Mutating an antibody Fv against a Henriciella acyl-CoA thioesterase domain-containing protein

The target is an acyl-CoA thioesterase domain-containing protein from Henriciella sp.

Target sequence: MTKDAGLTDSLPDLQIKAPGDAVAKLPEGADESVLSALIIRAMQAHADSLAEARQARTVSVSLDMTGKPFAGGEVSLRSKVDRQTRTIIFMGGELCVQGDVIQKATAIFRLTEAG

Starting Fv, numbered sequentially along each chain: VH: QVQLQESGPGLVKPSETLSLTCTVSGGSILEFGYFLGWIRQPPGKGLEWIGSIFIDGFAYYNPSLKSRVTISVDTSKNQFSLKMNSMTAADTAVYYCARVRFGFPFESGLGFGLTIDYWGQGTLVTVSS VL: QSALTQPPSVSGAPGQRVAISCTGSSAFIGDNIPLHWYQQLPRTAPKLLIYGNDKRPSGVPDRFSGSQSGTSASLVITGLQPEDEADYFCQSEDSGDLYIVFGTGTKVTVL

The two are predicted to dock like this:
């Protein structure tokens, strides 16, 4: 099986403003899969900022769409640590387009030693 | 609708290994936000957490029992198991399997914490010659 | 040596108010460590009674209430009923990781 230049090469650039605060520009015609990829990447970046010398490995992600319509434009991605211990991070996230919350997420990351 | 049921021997000889299995029905052990746990209660005494396991195979154990306890999960059978080595009379207890909720909904700080929302019926394990 | 200590027993007449304390070190009870309560009726598995210090699951009567301040928590039963005769356990977790800790248990007797 050859490596694929897949969907991640076509995703909008994610601008990290601070841990848990990111923005991107959503292209016209982008669908829900683009939103899901953006919020997952934003939460991963937030978890990585907390892992220091370790790695934050995704264990589980839950995504909910609000059903609100959206179009291209600026996307705001915010995430918040609900719980962090020595071994695990629970994180919530929201994706907003033009003031509307379009998607909510919860993610669980395992903190592991760098391999 | 979620139900947990312990299965295994009710009698174990001293020094032998206890092996219990918990079968989950009415829901998946892969459900987001849950650990799977074992708790015991000696007759007439209090509750003691033995350990919990998350679906990624990472287990947390009561430090006082850690040296002789192993918890494992079998996702294909919707089951999880307890093994406890070197049983003694002091290990005679009712053993409960349990589902442990954590970390949601999104709220400031600790949300719900670690709570046990479903318990099995419990199975009495007696350690005797 | 128990991490969470409760009185062994409390009693009251029907209609009275009883309170059960749960005390421990700051490693187990504090403003950022949620505390829960379980009711165990005779010969049954425990059931969740109060979670997150003061919240009731659906189906739990409002005569049960919980509170937490400092390194102490309390379960209060008002309007005590004969069916409230049970063992009650507080439960928390280790502030460092996901270890579950139960209190020593309190038997409530209805006179």
């Amino acid at each position: 099986m050859t490596k694929d230049a897949g969907l991640t090469d076509s995703l909008p650039d994610l601008q990290i403003k601070a841990p848990g605060d990111a923005v991107a520009k959503l292209p016209e015609g982008a669908d829900e899969s683009v939103l899901s990829a953006l919020i997952i990447r934003a939460m991963q970046a937030h978890a990585d900022s907390l892992a220091e010398a370790r790695q934050a490995r995704t264990v589980s992600v839950s995504l909910d769409m609000t059903g609100k319509p959206f179009a291209g434009g600026e996307v705001s991605l915010r995430s918040k640590v609900d719980r962090q211990t020595r071994t695990i991070i629970f994180m919530g996230g929201e994706l907003c387009v033009q003031g509307d919350v379009i998607q909510k997420a919860t993610a669980i990351f395992r903190l592991t030693e760098a391999g | 609708q979620v139900q947990l049921q312990e299965s295994g021997p009710g009698l174990v000889k001293p020094s032998e290994t206890l092996s219990l299995t918990c079968t989950v029905s009415g829901g998946s052990i892969l459900e987001f936000g849950y650990f799977l746990g074992w708790i015991r209660q000696p007759p007439g005494k209090g509750l003691e957490w033995i350990g919990s396991i998350f679906i990624d195979g990472f287990a947390y154990y009561n430090p006082s029992l850690k040296s002789r306890v192993t918890i494992s999960v079998d996702t294909s059978k919707n089951q999880f198991s307890l093994k406890m080595n070197s049983m003694t009379a002091a290990d005679t207890a009712v053993y409960y399997c349990a589902r442990v909720r954590f970390g949601f909904p999104f709220e400031s700080g600790l949300g719900f914490g670690l709570t046990i929302d479903y318990w099995g019926q419990g199975t009495l394990v007696t350690v005797s010659s | 040596q128990s991490a969470l200590t409760q009185p062994p027993s409390v009693s009251g007449a029907p209609g009275q108010r009883v309170a059960i304390s749960c005390t421990g070190s700051s490693a187990f009870i504090g403003d950022n460590i949620p505390l829960h309560w379980y009711q165990q009726l005779p010969r049954t598995a425990p059931k969740l009674l109060i979670y997150g210090n003061d919240k009731r699951p659906s189906g739990v009567p409002d005569r049960f209430s919980g509170s937490q301040s400092g390194t102490s928590a309390s379960l209060v039963i008002t309007g005590l009923q004969p069916e409230d005769e049970a063992d009650y356990f507080c439960q928390s977790e280790d502030s460092g990781d996901l270890y579950i800790v139960f209190g020593t248990g309190t038997k409530v007797t209805v006179l």

All structures and effects on binding described here come from computational prediction, not from experiment.

1. Heavy Phe32→Leu replaces a CDR-H1 ring that lies across target Ser60, Val61, Ser62, Thr106 and Ile108. Predicted affinity is essentially unchanged. The leucine only grazes Ser60, but a new backbone hydrogen bond between light Gly96 and target Arg86 may compensate.

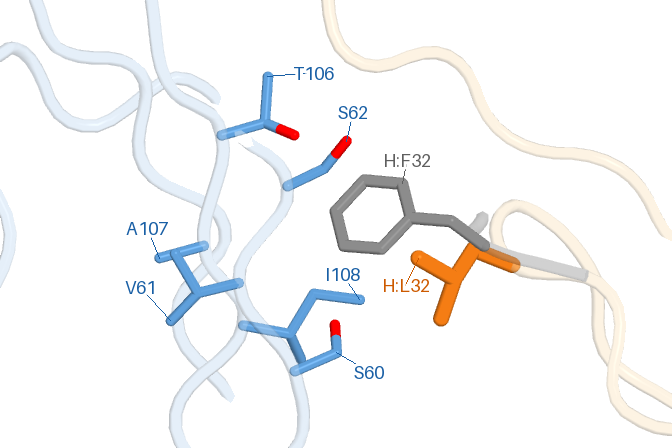
Heavy Phe32→Leu beside target Ser60, Val61, Ser62, Thr106 and Ile108, with the old side chain gray, the new one orange and target residues blue. Here and below, any dashes link polar atoms that lie close in one sampled model; only those that persist from model to model count as bonds in the text.

2. Heavy Leu110→Phe changes a CDR-H3 residue with no steady target contact. Introducing it is predicted to keep affinity about where it was. The ring finds no partner either, although heavy Ile55 now touches target Val59.

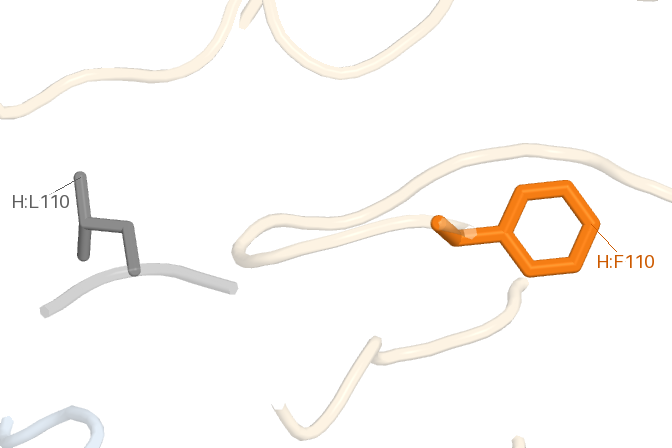
Heavy Leu110→Phe, with the old binder laid onto the new pose and no target residue close enough to draw.

3. Light Leu98→Gln alters a CDR-L3 side chain resting on target Thr85 and Ile88. The modelled binder grips far more loosely than the running best. The pose shifts, with glutamine hydrogen-bonding to target Arg83 and the Asp82 backbone. These bonds seem a poor substitute for nonpolar packing.

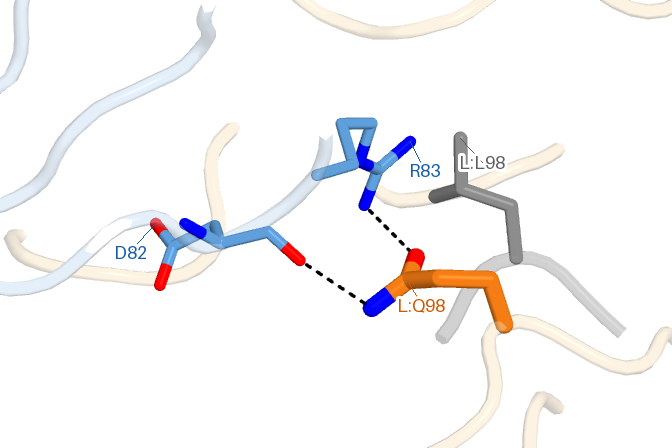
Light Leu98→Gln near target Asp82 and Arg83, with the old binder laid onto the new pose.

4. Heavy Phe58→Trp enlarges a CDR-H2 ring that sits against target Thr87 and Arg110. Incorporating it is expected to reduce affinity sharply. Tryptophan keeps Arg110 but trades Thr87 for Ile88, and heavy Asp56 loses its salt bridge to target Arg57. The extra bulk probably displaces the loop.

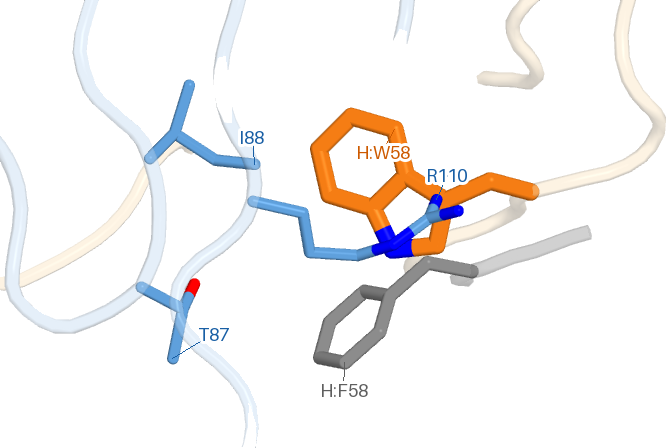
Heavy Phe58→Trp with target Thr87, Ile88 and Arg110.

5. Heavy Phe32→Leu returns, paired with heavy Tyr60→Phe, which removes the hydroxyl that hydrogen-bonds to target Thr87 and Arg110. With both, predicted binding weakens greatly. No reliable pose emerges. Since Leu32 alone is tolerated on this background, suspicion falls on the missing hydroxyl, or on the two losses together.

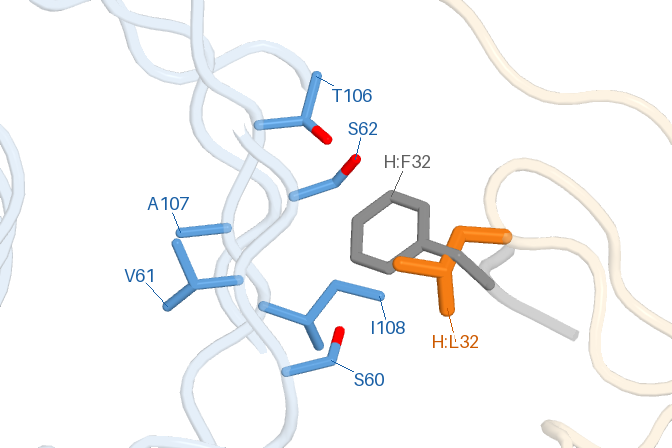
Heavy Phe32→Leu with target Ser60, Val61, Ser62, Thr106 and Ile108.

6. Heavy Phe32→Ile replaces the same ring, while light Asp97→Thr removes a CDR-L3 carboxylate that hydrogen-bonds to target Thr85 and Thr87 and pairs with Arg86. Computed affinity is much reduced. The binder cannot be placed with confidence, so neither mutation can be singled out.

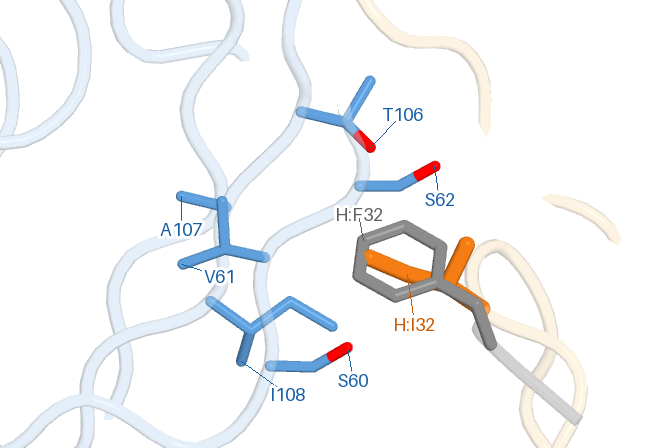
Heavy Phe32→Ile with target Ser60, Val61, Ser62, Thr106 and Ile108.

7. Light Gly96→Asp adds a side chain where CDR-L3 only brushes target Thr85 and Arg86. The mutation leaves predicted affinity about the same. Asp96 bonds to Arg86 backbone to backbone, which needs no carboxylate. Meanwhile heavy Phe106 leaves target Gly92 and light Leu98 leaves target Ile88, perhaps cancelling any gain.

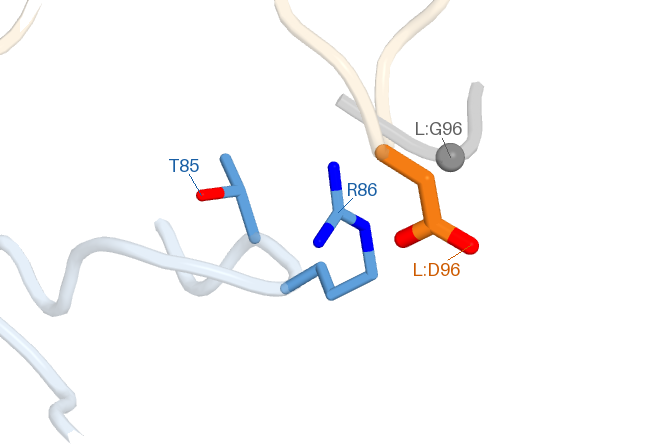
Light Gly96→Asp with target Thr85 and Arg86.

8. Heavy Phe58→Glu puts an acid in place of the ring against target Thr87 and Arg110. The binder is expected to hold more loosely than the running best. Glutamate touches Arg110 without forming a salt bridge, and loses Thr87. A flat ring apparently serves this arginine better than an opposite charge does.

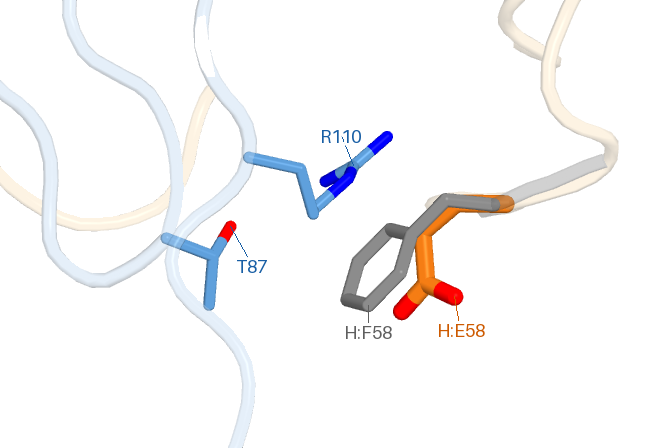
Heavy Phe58→Glu with target Thr87 and Arg110.

9. Heavy Phe54→Leu shrinks a CDR-H2 residue touching target Val59 and Ile108. This boosts predicted affinity, and the design becomes the running best. Leucine keeps only Val59, and light Leu98 slips off target Ile88. A smaller side chain may let the surfaces settle together, but the contacts themselves don't explain the gain.

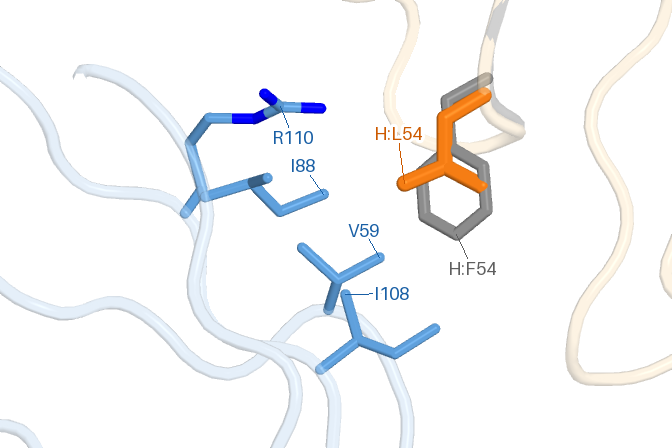
Heavy Phe54→Leu with target Val59, Ile88, Ile108 and Arg110.

10. Heavy Phe32→Leu again removes the ring spanning target Ser60 to Ser62, Thr106 and Ile108, now with heavy Leu54 in place. Modelled binding weakens. Leucine keeps most of that patch but misses Val61. The mutation was neutral in design 1, so the ring may matter more once heavy position 54 no longer helps cover Ile108.

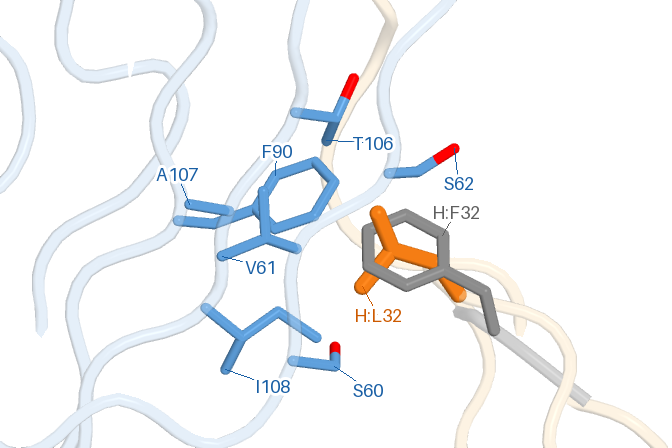
Heavy Phe32→Leu with target Ser60, Val61, Ser62, Phe90, Thr106 and Ile108.

11. Heavy Phe102→Val trims a CDR-H3 residue that contacts target Arg83 and Phe90. Predicted affinity improves, making this the running best. Valine stays on Phe90 while giving up Arg83, and heavy Phe112 now reaches Phe90 too. Removing one ring plausibly makes room for another.

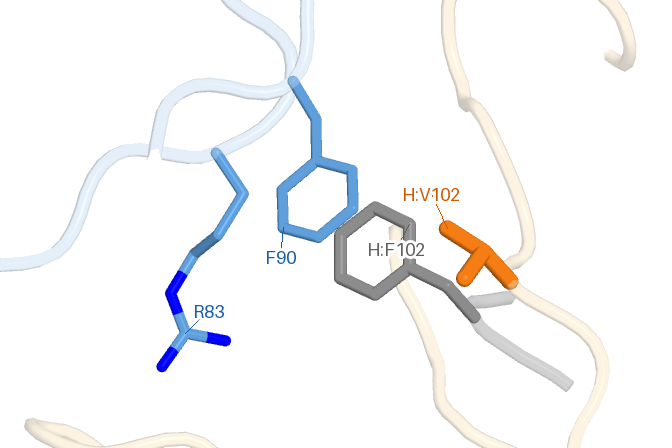
Heavy Phe102→Val with target Arg83 and Phe90.

12. Heavy Phe32→Ser and heavy Phe58→Trp replace the ring over the target's Ser60 and Thr106 strands and the ring against Thr87 and Arg110. Introducing them lowers computed affinity a great deal. Serine barely reaches its strand, tryptophan keeps only Arg110, and heavy Phe104 and Phe112 lose target Asp82 and Phe90, respectively. Trp58 was damaging alone earlier, so the serine's share is unclear.

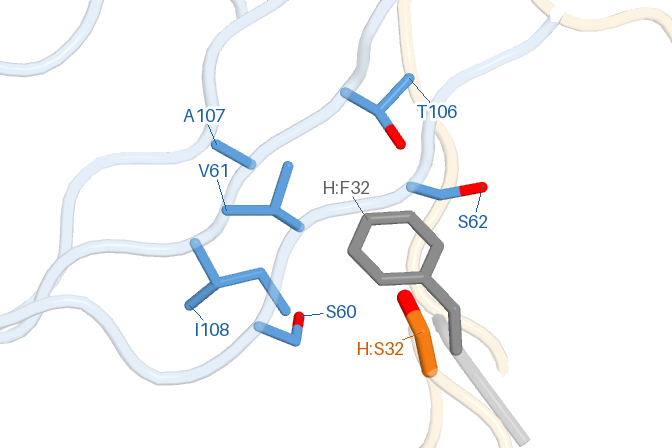
Heavy Phe32→Ser with target Ser60, Val61, Ser62, Thr106 and Ile108.

13. Light Asn32→Gly strips a CDR-L1 side chain that has no stable hold on the target. The predicted grip is about as tight as that of the running best. Glycine makes no contact either, and a new backbone hydrogen bond from light Asp97 to target Arg83 brings no evident benefit.

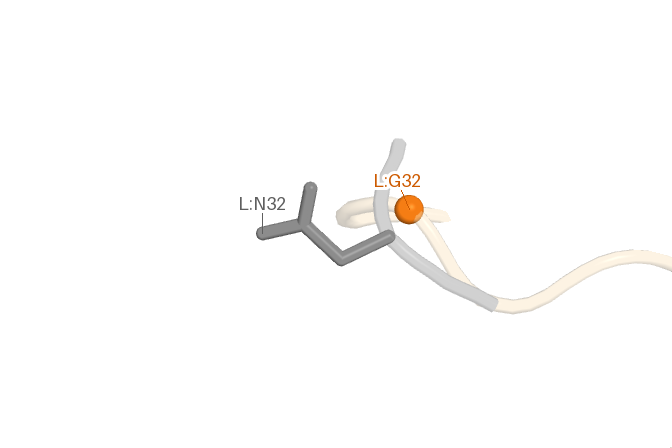
Light Asn32→Gly, with no target residue close enough to draw.

14. Heavy Leu36→Trp in CDR-H1 and light Phe28→Asn in CDR-L1 change residues that lack steady target contacts. Together they are predicted to boost affinity, and both carry forward into the running best. Neither new side chain engages the target. An indirect effect on loop shape is possible, but the contacts offer no explanation, and the credit cannot be divided.

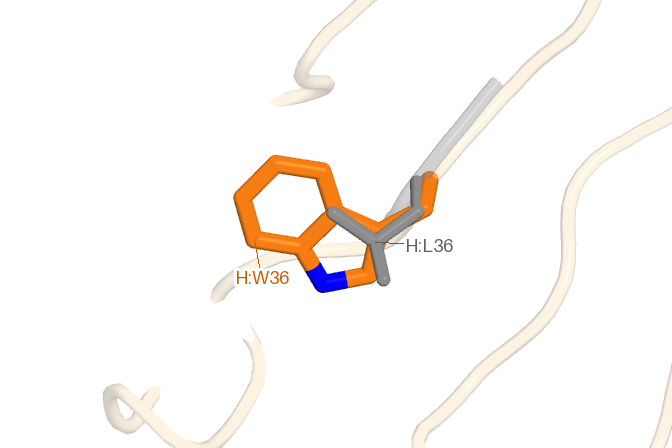
Heavy Leu36→Trp, with no target residue close enough to draw.

15. Heavy Phe35→Val shortens a CDR-H1 residue lying against target Phe90. With it, predicted binding weakens severely. Valine falls short of the target, heavy Phe112 loses target Phe90, heavy Phe104 loses target Ile108, and light Asp94 loses its backbone bond to target Arg83. The ring probably both binds Phe90 and braces the neighboring loops.

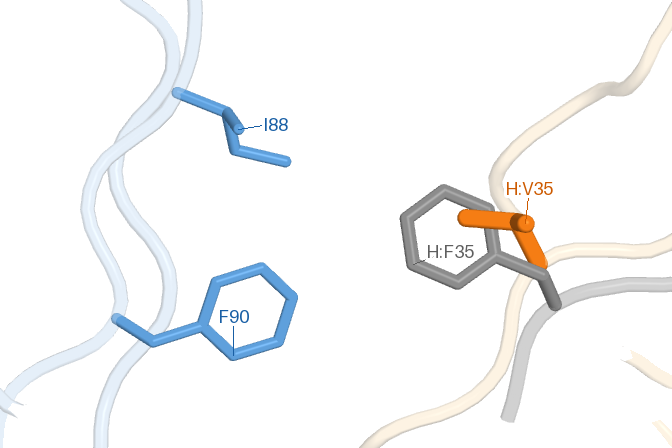
Heavy Phe35→Val with target Ile88 and Phe90.

16. Light Ile33→Asn makes polar a CDR-L1 position with no consistent target contact. Expected affinity is roughly unchanged. Asparagine also stays clear of the target. Light Glu93 loses its salt bridge to target Arg83, light Leu98 leaves target Ile88, and heavy Glu107 approaches the like-charged target Asp64, all without evident cost.

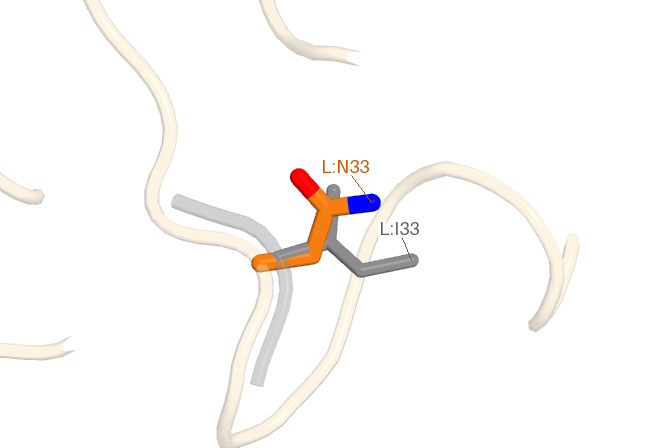
Light Ile33→Asn, with no target residue close enough to draw.

17. Heavy Phe58→Tyr adds a hydroxyl to the ring against target Thr87 and Arg110, alongside light Ile33→Asn, away from the target. Introducing the pair keeps predicted affinity about level. Tyrosine preserves both contacts, whereas tryptophan and glutamate each lost Thr87, suggesting that this site suits a six-membered ring.

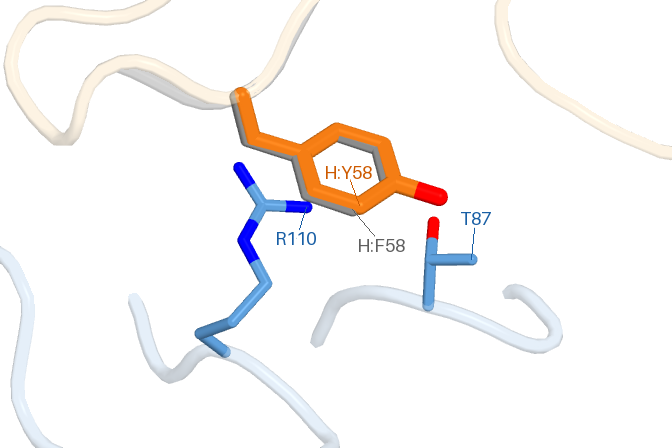
Heavy Phe58→Tyr with target Thr87 and Arg110.

The best overall is design 14, carrying heavy Leu36→Trp, Phe54→Leu and Phe102→Val, plus light Phe28→Asn. It is predicted to bind far better than the starting Fv, with a confidently modelled interface.

Final sequence: VH: QVQLQESGPGLVKPSETLSLTCTVSGGSILEFGYFWGWIRQPPGKGLEWIGSILIDGFAYYNPSLKSRVTISVDTSKNQFSLKMNSMTAADTAVYYCARVRVGFPFESGLGFGLTIDYWGQGTLVTVSS VL: QSALTQPPSVSGAPGQRVAISCTGSSANIGDNIPLHWYQQLPRTAPKLLIYGNDKRPSGVPDRFSGSQSGTSASLVITGLQPEDEADYFCQSEDSGDLYIVFGTGTKVTVL

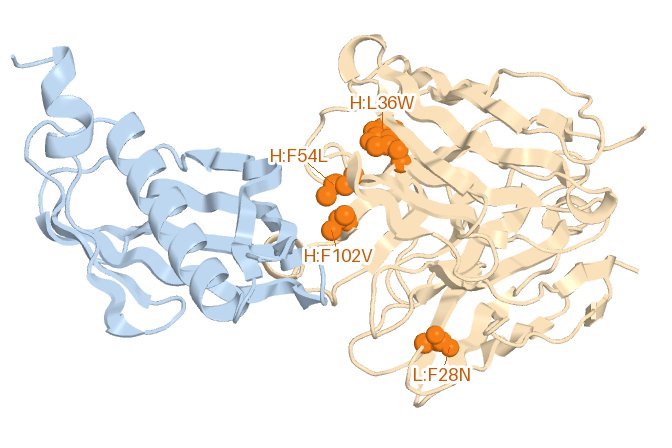
The final complex, with the target pale blue, the binder pale orange and side chains that differ from the start shown as orange spheres.

The predictions favor a binder that covers the target's exposed strands with well-fitted nonpolar side chains. Target Phe90 is central: it wants a ring at heavy 35, while valine does better than phenylalanine at heavy 102, with heavy Phe104 and Phe112 packing alongside. Heavy Phe32 is the safest cover for target Ser60 to Ser62 and Thr106 to Ile108, and target Val59 is better served by leucine than phenylalanine at heavy 54.

Around target Thr87 and Arg110, the models favor phenylalanine or tyrosine at heavy 58 and probably the hydroxyl of heavy Tyr60. Heavy Asp56 pairs with target Arg57 and Arg110, though it was never mutated. In the light chain, Leu98 suits target Thr85 and Ile88, while the CDR-L3 backbone hydrogen-bonds to target Arg83.

The predictions argue against tryptophan or glutamate at heavy 58, valine at heavy 35 and glutamine at light 98, and against changing heavy Phe32 together with heavy Tyr60 or light Asp97.